The starting design is a helical minibinder of 82 residues, with no well-defined position on its target, the UPF0179 protein AYL31_009120 from unclassified Candidatus Bathyarchaeota. All structures and binding effects described here are computed, not measured.

Target sequence (possibly one domain of the protein): MGGENLGRERRHIITLIGPGQAKLGMRFLHKGGTPKCEDCQYRRVCIENLEPGRIYKIVGVREKTLFCDAYGMEMVVVEVSESEVEAAIPSGSAIEGAIISFKTPECMEDDCENYRLCFPEGLKNGDRSQILEVDGSLRCRLGIPLRRVRLLRVRS

Starting binder: MSEEEFEEMEKEVLRIVRRFEEEFEGHQPELILILVYKEMRKRGYSKEQAKEVLRRVYKKQLRGAGEEYADSILEYLDELDE

Computed backbone of the complex, before any changes:
Amino acid sequence: MGGENLGRERRHIITLIGPGQAKLGMRFLHKGGTPKCEDCQYRRVCIENLEPGRIYKIVGVREKTLFCDAYGMEMVVVEVSESEVEAAIPSGSAIEGAIISFKTPECMEDDCENYRLCFPEGLKNGDRSQILEVDGSLRCRLGIPLRRVRLLRVRS
Amino acid sequence: MSEEEFEEMEKEVLRIVRRFEEEFEGHQPELILILVYKEMRKRGYSKEQAKEVLRRVYKKQLRGAGEEYADSILEYLDELDE
């Protein structure tokens, strides 16, 4: 069993995903639907039941498949939950267990080695998030003391 | 096959990826890999060429979450040519 904190039980959502990704523990960024999905009979279970811009983790794989006309392939029915996200936050806020309002920095360093932690996929400004784990310090080009953390968005 | 030949194939494949990403942006981008593979096969790439070029493109250009499952998706591609 990993070192995962016992948090609030995450809601499991049924969705469809490609067969190459249909494995326990795989993560994906849900971007919403494409115009090709506008009239799809499976829109509710495939697209509309997930929030765009969030990362989900596969927690169950079912044997049922449904055919997707847009991609021309069978899609696998899976169970997902919203995934924790690694991010960089100011060291003064990095208290394990605390709930914070996540904010991206005012920073124009798009080639920075920490960019994907400071501007993580799956979180948006204002997201209330619980700090599950505080990891090491990060070097910031702007001199801001930053820590690497694992965040789990809390629904409010 | 030389690195120069792979680099030319990678350029062509990136153009195909960009085309599908424009068409399908906002949905599961990993499925674009499967569509690109199918298009490469139509253009005459062998299975081994297509898989190797796709691996190179994903490792060089599409790092991150996609990189983690690339091998699983490439394994699934073997089933597409039965």
């Amino acid at each position: 069993m990993g070192g995962e904190n016992l948090g609030r039980e995450r809601r499991h959502i049924i969705t469809l995903i490609g067969p190459g990704q249909a494995k326990l523990g795989m993560r994906f960024l849900h971007k919403g639907g494409t115009p090709k999905c506008e009239d799809c009979q499976y829109r509710r279970v495939c697209i509309e039941n997930l929030e765009p811009g969030r990362i989900y983790k596969i927690v169950g794989v079912r044997e049922k498949t449904l055919f997707c006309d847009a991609y021309g392939m069978e899609m696998v029915v899976v169970e997902v939950s919203e995934s924790e996200v690694e991010a960089a936050i100011p060291s003064g806020s990095a208290i394990e267990g605390a709930i914070i309002s996540f904010k991206t920095p005012e920073c124009m360093e798009d080639d920075c080695e920490n960019y994907r932690l400071c501007f993580p996929e799956g979180l948006k400004n204002g997201d209330r998030s619980q700090i599950l784990e505080v990891d090491g310090s990060l070097r910031c080009r702007l001199g801001i003391p930053l820590r690497r953390v694992r965040l789990l968005r809390v629904r409010s | 096959m030389s690195e120069e030949e792979f680099e030319e194939m990678e350029k062509e494949v990136l153009r195909i990826v960009r085309r599908f990403e424009e068409e399908f942006e906002g949905h599961q981008p990993e499925l674009i890999l499967i569509l690109v593979y199918k298009e490469m096969r139509k253009r005459g790439y062998s299975k081994e060429q297509a898989k190797e070029v796709l691996r190179r493109v994903y490792k060089k250009q599409l790092r991150g979450a996609g990189e983690e499952y690339a091998d699983s998706i490439l394994e699934y591609l073997d089933e597409l040519d039965e």

Residues belong to the binder unless assigned to the target.

## Mutant 1

The mutation p.Lys38Ser shortens a helix 2 lysine with no assignable contacts. Predicted target binding is diminished, and the starting design remains the running best. The mutant has no reliable placement either, so contacts cannot explain the loss.

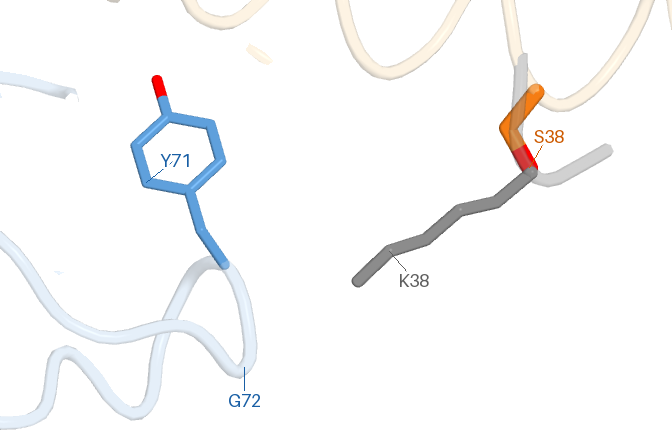
Close-up of p.Lys38Ser (old side chain gray, new orange) with target Tyr71 and Gly72 (blue). These views use one predicted model apiece and draw its polar contacts as dashes; the discussion ignores those that don't recur across predictions.

## Mutant 2

Here p.Glu30Lys and p.Leu31Tyr in helix 2 accompany p.Tyr69Phe in helix 4, all at positions without known partners. If these are introduced, binding is expected to weaken, so none is kept. The complex remains undefined, leaving the cause open.

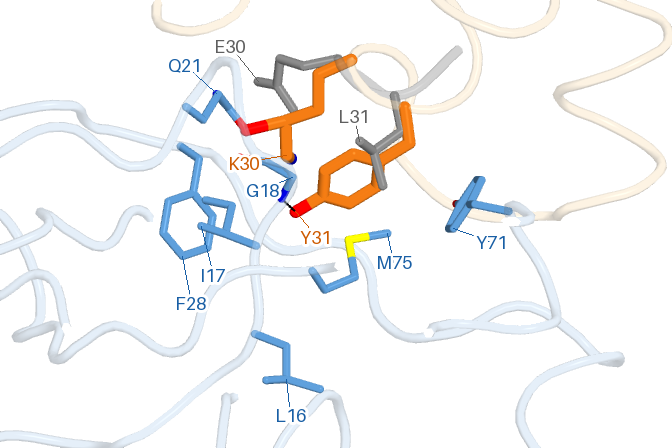
p.Leu31Tyr and p.Glu30Lys with target Gly18, Gln21 and Tyr71.

## Mutant 3

The loop mutation p.Gly26Ser joins p.Leu31Phe and p.Tyr69Met, again with no established contacts to replace. Following these mutations, the modelled complex is more stable, and this becomes the running best.

The binder now has a defined position. Phe31 lies against target Cys68, Tyr71, Met73 and Met75, Met69 meets target Gln21, and Ser26 grazes target Lys31 to Thr34. A phenyl ring plausibly suits that aromatic, sulfur-rich patch, although its contribution is not isolated.

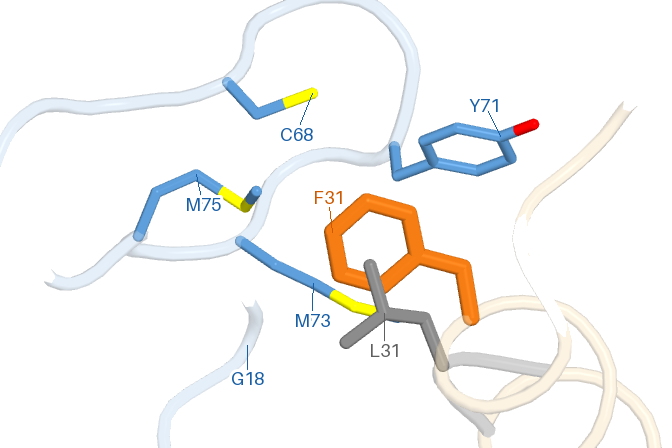
p.Leu31Phe with target Cys68, Tyr71, Met73 and Met75.

## Mutant 4

This mutant combines p.Phe24Tyr, p.Phe31Leu and p.Tyr76Asn. Beforehand, Phe24 in helix 1 touches target Lys36 and Tyr71, Phe31 occupies its hydrophobic patch, and Tyr76 in helix 4 covers target Pro19 and Gly20. With these mutations in place, the binder is predicted to bind far worse, and they are dropped. Its defined placement disappears, perhaps because Leu31 and Asn76 offer less packing surface than the rings they replace.

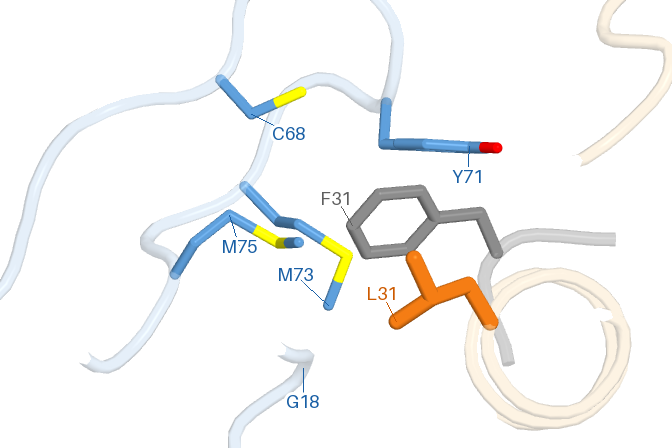
p.Phe31Leu with target Cys68, Tyr71, Met73 and Met75.

## Mutant 5

Alone, p.Tyr76Trp enlarges the ring over target Pro19 and Gly20. The prediction: a worse binder, which is not kept. No reliable arrangement emerges, suggesting that the indole is hard to accommodate in this particular background.

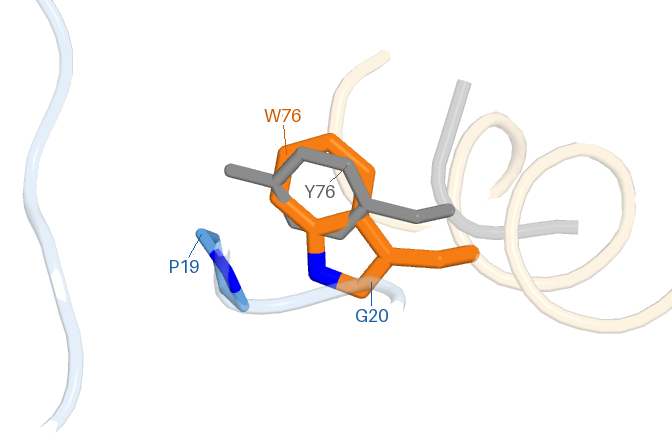
p.Tyr76Trp with target Pro19 and Gly20.

## Mutant 6

Now p.Tyr76Trp accompanies p.Gly64Asn, p.Ala65Val and p.Ile73Val. In the loop before helix 4, Gly64 has no steady partner and Ala65 touches target Arg27; within the helix, Ile73 meets target Gly20 and Gln21. Versus the running best, this mutant is predicted to bind better, and replaces it.

Asn64 hydrogen-bonds to target Arg116, which Gln61 releases, and Val65 spans target Arg27, Phe28 and Ile55. Val73 retains only target Gly20, while Trp76 keeps the tyrosine's partners. Glu23 gains packing against target Lys36, and His27 against target Gly33 and Thr34. The accompanying mutations may offset or accommodate the tryptophan.

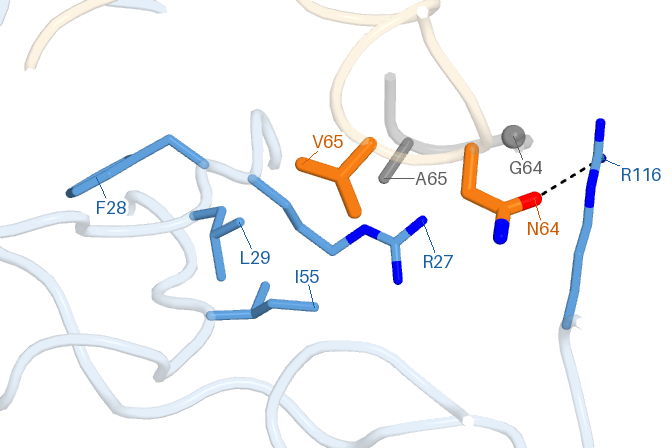
p.Ala65Val and p.Gly64Asn with target Arg27, Phe28, Ile55 and Arg116.

## Mutant 7

The mutations are p.His27Tyr, p.Ile34Val, p.Val73His and p.Trp76Phe. His27 rests on target Gly33 and Thr34, Ile34 on target Met73, and the other two on the target's Pro19–Gly20 segment. Computed target binding is greatly diminished, and the running best stands. The binder loses its defined position; polar His73 may fit poorly, but no single cause is separable.

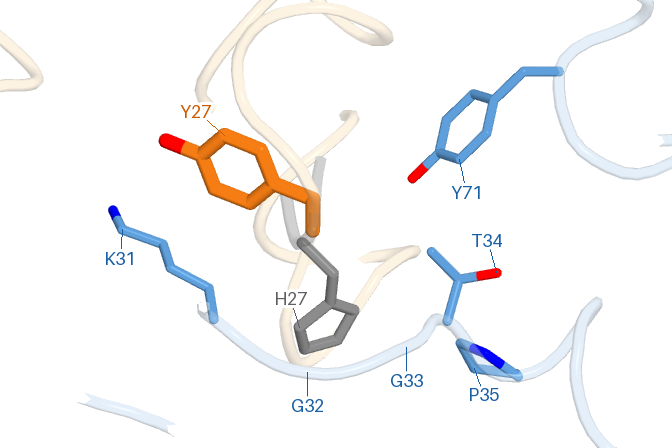
p.His27Tyr with target Gly33, Thr34 and Tyr71.

## Mutant 8

The mutation p.Phe24Trp enlarges a residue that touches target Lys36 and Tyr71 and hydrogen-bonds through its backbone to target Thr34. If it is introduced, predicted binding stays about the same, so Phe24 is retained.

Trp24 keeps those contacts and adds target Ala70. Elsewhere, Glu68 and Trp76 gain packing, Gln28 and Leu35 lose some, and Glu30 loses its bond to target Gly20. These shifts may cancel.

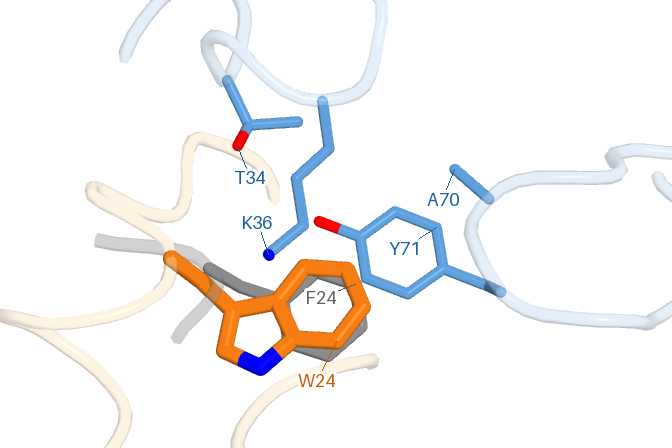
p.Phe24Trp with target Thr34, Lys36, Ala70 and Tyr71.

## Mutant 9

Here p.Phe24Tyr, p.Val65Leu, p.Met69Tyr and p.Trp76Tyr alter residues whose target partners include Lys36, Phe28, Gln21 and Pro19, respectively. Following these mutations, the modelled complex is less stable, and the set is discarded.

Leu65 additionally reaches target Leu29, and Ser26 bonds to target Tyr71. However, Tyr24 leaves that tyrosine, Glu23 loses its salt bridge to target Lys36, and Glu30 its hydrogen bond to target Gln21. Together, the losses may outweigh the gains.

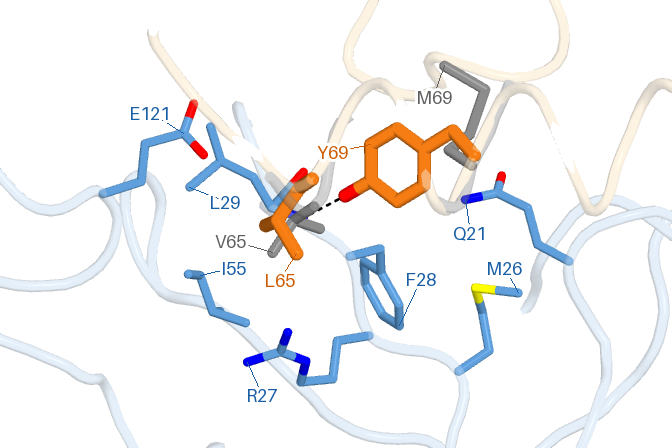
p.Val65Leu and p.Met69Tyr with target Gln21, Phe28, Leu29 and Ile55.

## Mutant 10

This mutant carries p.Glu23Phe, p.Phe24Leu, p.Glu30Ile and p.Leu35Ile. Glu23 and Phe24 engage target Lys36, and Leu35 touches target Met73. Glu30 hydrogen-bonds to target Gln21 and the backbone of target Gly18 and Gly20. With these substitutions in place, the binder is expected to bind far worse, and none is kept. No dependable complex forms, possibly because isoleucine cannot supply the hydrogen bonds of Glu30.

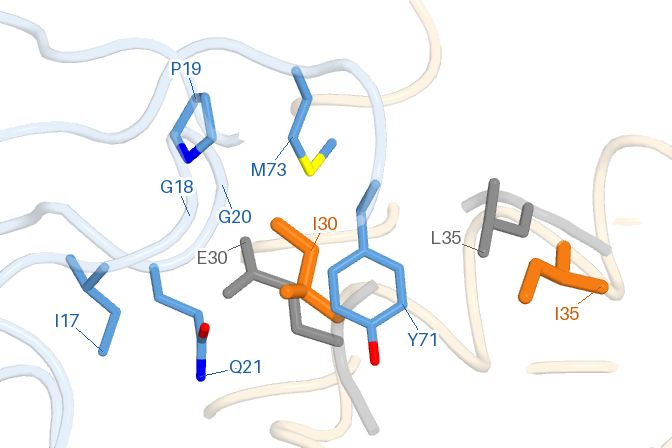
p.Glu30Ile and p.Leu35Ile with target Gly18, Gly20, Gln21 and Met73.

## Mutant 11

By itself, p.Phe24Tyr adds a hydroxyl to the ring beside target Lys36 and Tyr71. The prediction: essentially no change in binding, and the running best stands. Tyr24 reproduces the phenylalanine's contacts, so the hydroxyl apparently finds no useful partner.

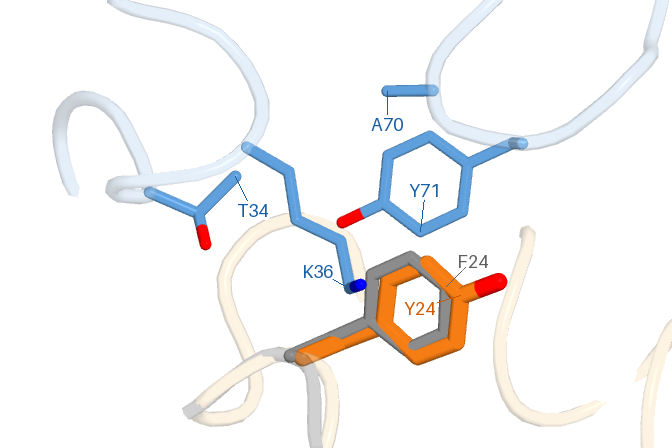
p.Phe24Tyr with target Thr34, Lys36 and Tyr71.

## Mutant 12

The mutations p.Phe24Asn, p.His27Tyr, p.Glu30Asn and p.Asn64Asp replace residues contacting, among others, target Lys36, Thr34, Gly18 and Arg116, respectively. Versus the running best, this mutant binds far worse in the model and is set aside. Its placement is uncertain. Shorter, neutral Asn30 may fail to hold the target loop, although the other mutations could contribute.

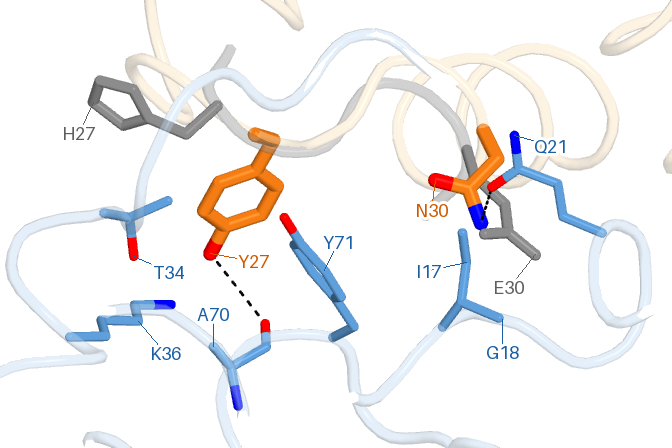
p.His27Tyr and p.Glu30Asn with target Gly18, Gln21 and Thr34.

## Mutant 13

Here p.His27Phe, p.Glu30Lys and p.Asn64Asp revisit three of those sites, alongside p.Ser72Tyr. Ser72, in helix 4, hydrogen-bonds to the target's Lys23 and Gly20 backbone and touches its Met26. Predicted target binding is sharply diminished, and nothing is carried forward. The binder no longer settles in place; charge reversal at 30 and crowding at 72 are both plausible causes.

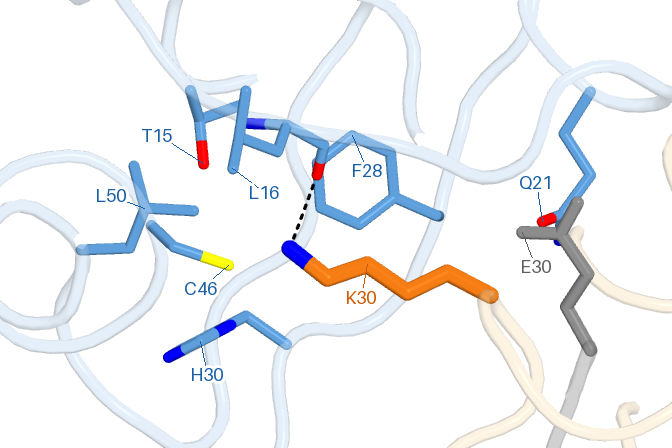
p.Glu30Lys with target Leu16, Gln21 and Phe28.

## Mutant 14

This mutant combines p.Glu30Phe, p.Arg63His, p.Asn64Val and p.Glu68Lys. Glu30 holds the target's Gly18–Gln21 loop, Arg63 and Asn64 contact target Arg116, and Glu68 forms a salt bridge with target Arg27. If these are introduced, binding is predicted to weaken, so the running best stays.

Phe30 lies against the loop without hydrogen bonds, His63 disengages, and Lys68 only brushes target Met26. Val64 finds target Ile55 and Glu121, which probably does not compensate for the lost polar interactions.

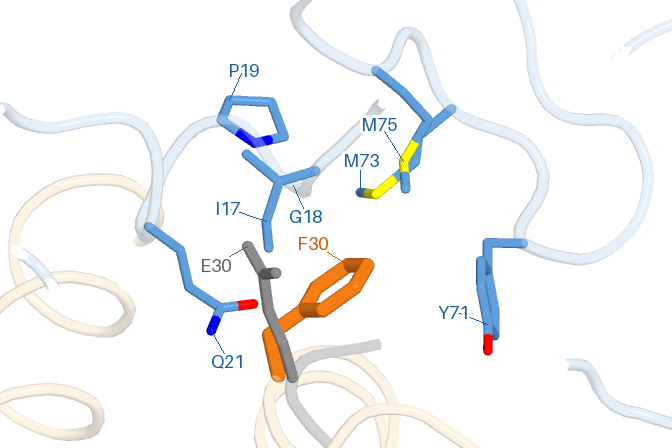
p.Glu30Phe with target Gly18, Pro19 and Gln21.

## Mutant 15

Alone, p.Phe24Asn puts a small amide in place of the ring against target Lys36 and Tyr71. Following this mutation, the modelled complex is far more stable, and the mutant becomes the running best.

Asn24 scarcely reaches target Lys36, and Glu23 loses its salt bridge there. In the loop before helix 4, however, Arg63 gains a salt bridge and a backbone hydrogen bond to target Glu121, and the Asn64 backbone bonds to target Arg27. Removing the ring may let the binder settle in favor of this loop.

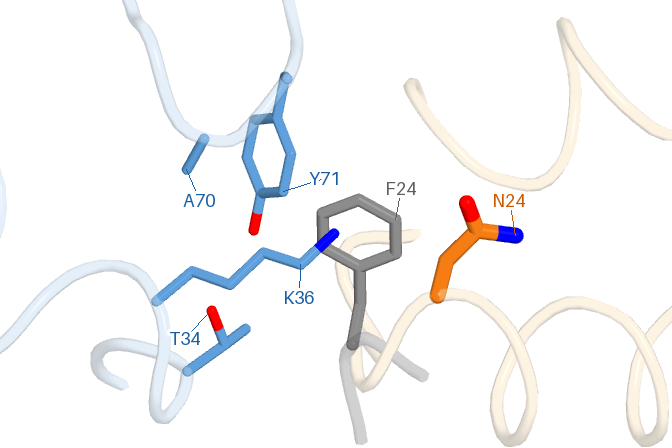
p.Phe24Asn with target Thr34, Lys36 and Tyr71.

## Mutant 16

The mutations are p.Glu30Phe, p.Leu62Phe, p.Glu68Gln and p.Val73Leu. Glu30 and Val73 contact the target's Gly18–Gln21 loop, Leu62 skims target Leu29, Lys31 and Glu121, and Glu68 pairs with target Arg27. With these in place, the binder is expected to bind far worse, and they are dropped.

Phe30 trades hydrogen bonds for added packing against target Pro19 and Met73. Gln68 bonds to the target backbone but forms no salt bridge, and Arg63 and Asn64 lose bonds to target Glu121. Added bulk seems a poor substitute for these polar contacts.

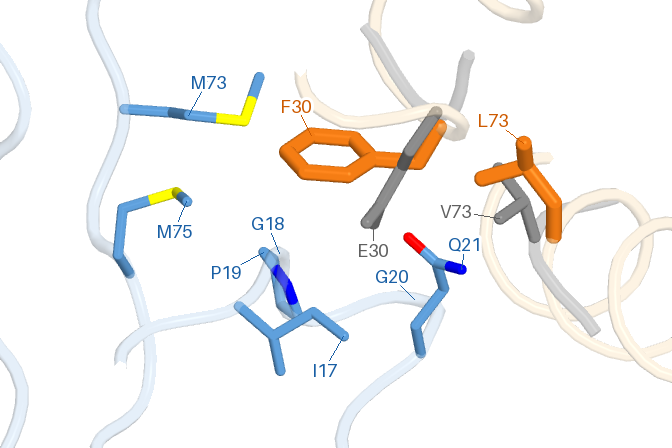
p.Glu30Phe and p.Val73Leu with target Pro19, Gly20, Gln21 and Met73.

## Mutant 17

By itself, p.Glu30Lys reverses the charge of the residue bonded to target Gly18, Gly20 and Gln21. The prediction: a far worse binder, so Glu30 stays. The binder has no defined position, likely because a carboxylate can accept hydrogen bonds from the loop's amides and lysine's ammonium group cannot.

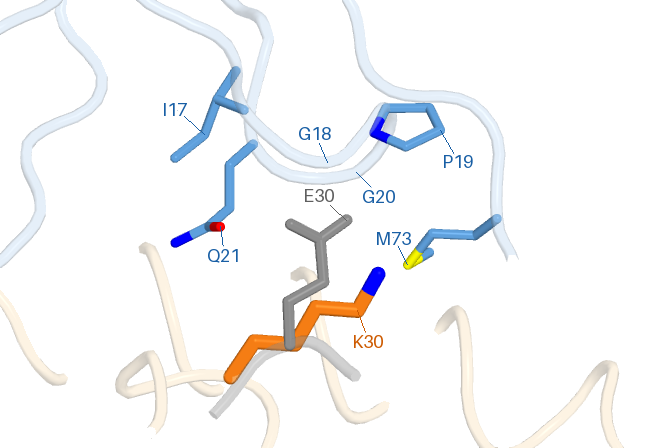
p.Glu30Lys with target Gly18, Gly20 and Gln21.

## Mutant 18

Here p.Gln28Tyr changes a loop residue resting on target Tyr71, while p.Gln61Arg and p.Leu62Asn change residues that graze target Glu121. Versus the running best, this mutant is predicted to bind worse and is not kept.

Tyr28 extends to target Cys46 and Met75, while Arg61 and Asn62 remain marginal. Glu30 loses its hydrogen bond to target Gln21 and Arg63 its salt bridge to target Glu121, which may cost more than the packing returns.

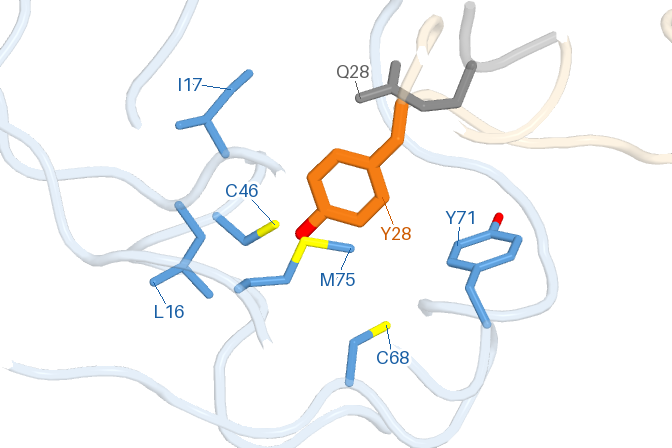
p.Gln28Tyr with target Cys46, Tyr71 and Met75.

## What the target favors

Mutant 15 is the overall best, with a confidently modelled interface and far better predicted binding than the start. It carries p.Phe24Asn, p.Gly26Ser, p.Leu31Phe, p.Gly64Asn, p.Ala65Val, p.Tyr69Met, p.Ile73Val and p.Tyr76Trp.

Final binder: MSEEEFEEMEKEVLRIVRRFEEENESHQPEFILILVYKEMRKRGYSKEQAKEVLRRVYKKQLRNVGEEMADSVLEWLDELDE

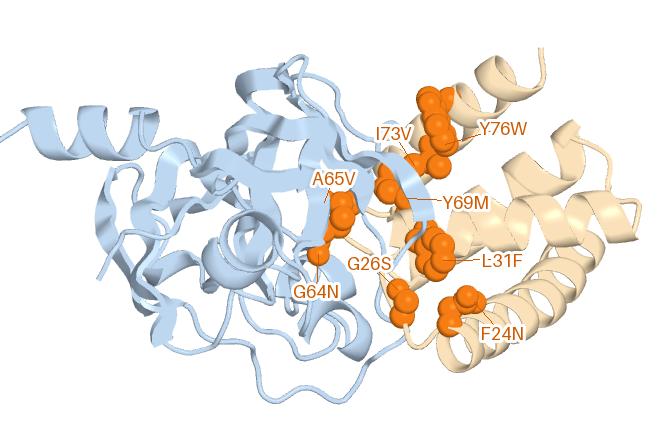
The final complex, with the target pale blue, the binder pale orange and side chains that differ from the start as orange spheres.

Single mutations give the clearest guidance: the predictions favor glutamate at binder position 30, hydrogen-bonded to the target's Gly18–Gln21 loop, and small, polar asparagine over an aromatic ring at 24.

The remaining preferences are inferred from combined mutations and modelled contacts. Target Tyr71 takes packing from Phe31 and Gln28 and a hydrogen bond from Ser26. Nonpolar Met69, Val73 and Trp76 cover target Pro19 to Gln21, and compact Val65 fits against target Arg27, Phe28 and Ile55. Complementary charges pair Arg63 with target Glu121, Glu68 with target Arg27, and Glu75 with target Lys23, supported by hydrogen bonds from Asn64 and Ser72.

The predictions disfavor lysine at 30 and, more tentatively, any combination that gives up these hydrogen bonds and salt bridges for extra hydrophobic bulk.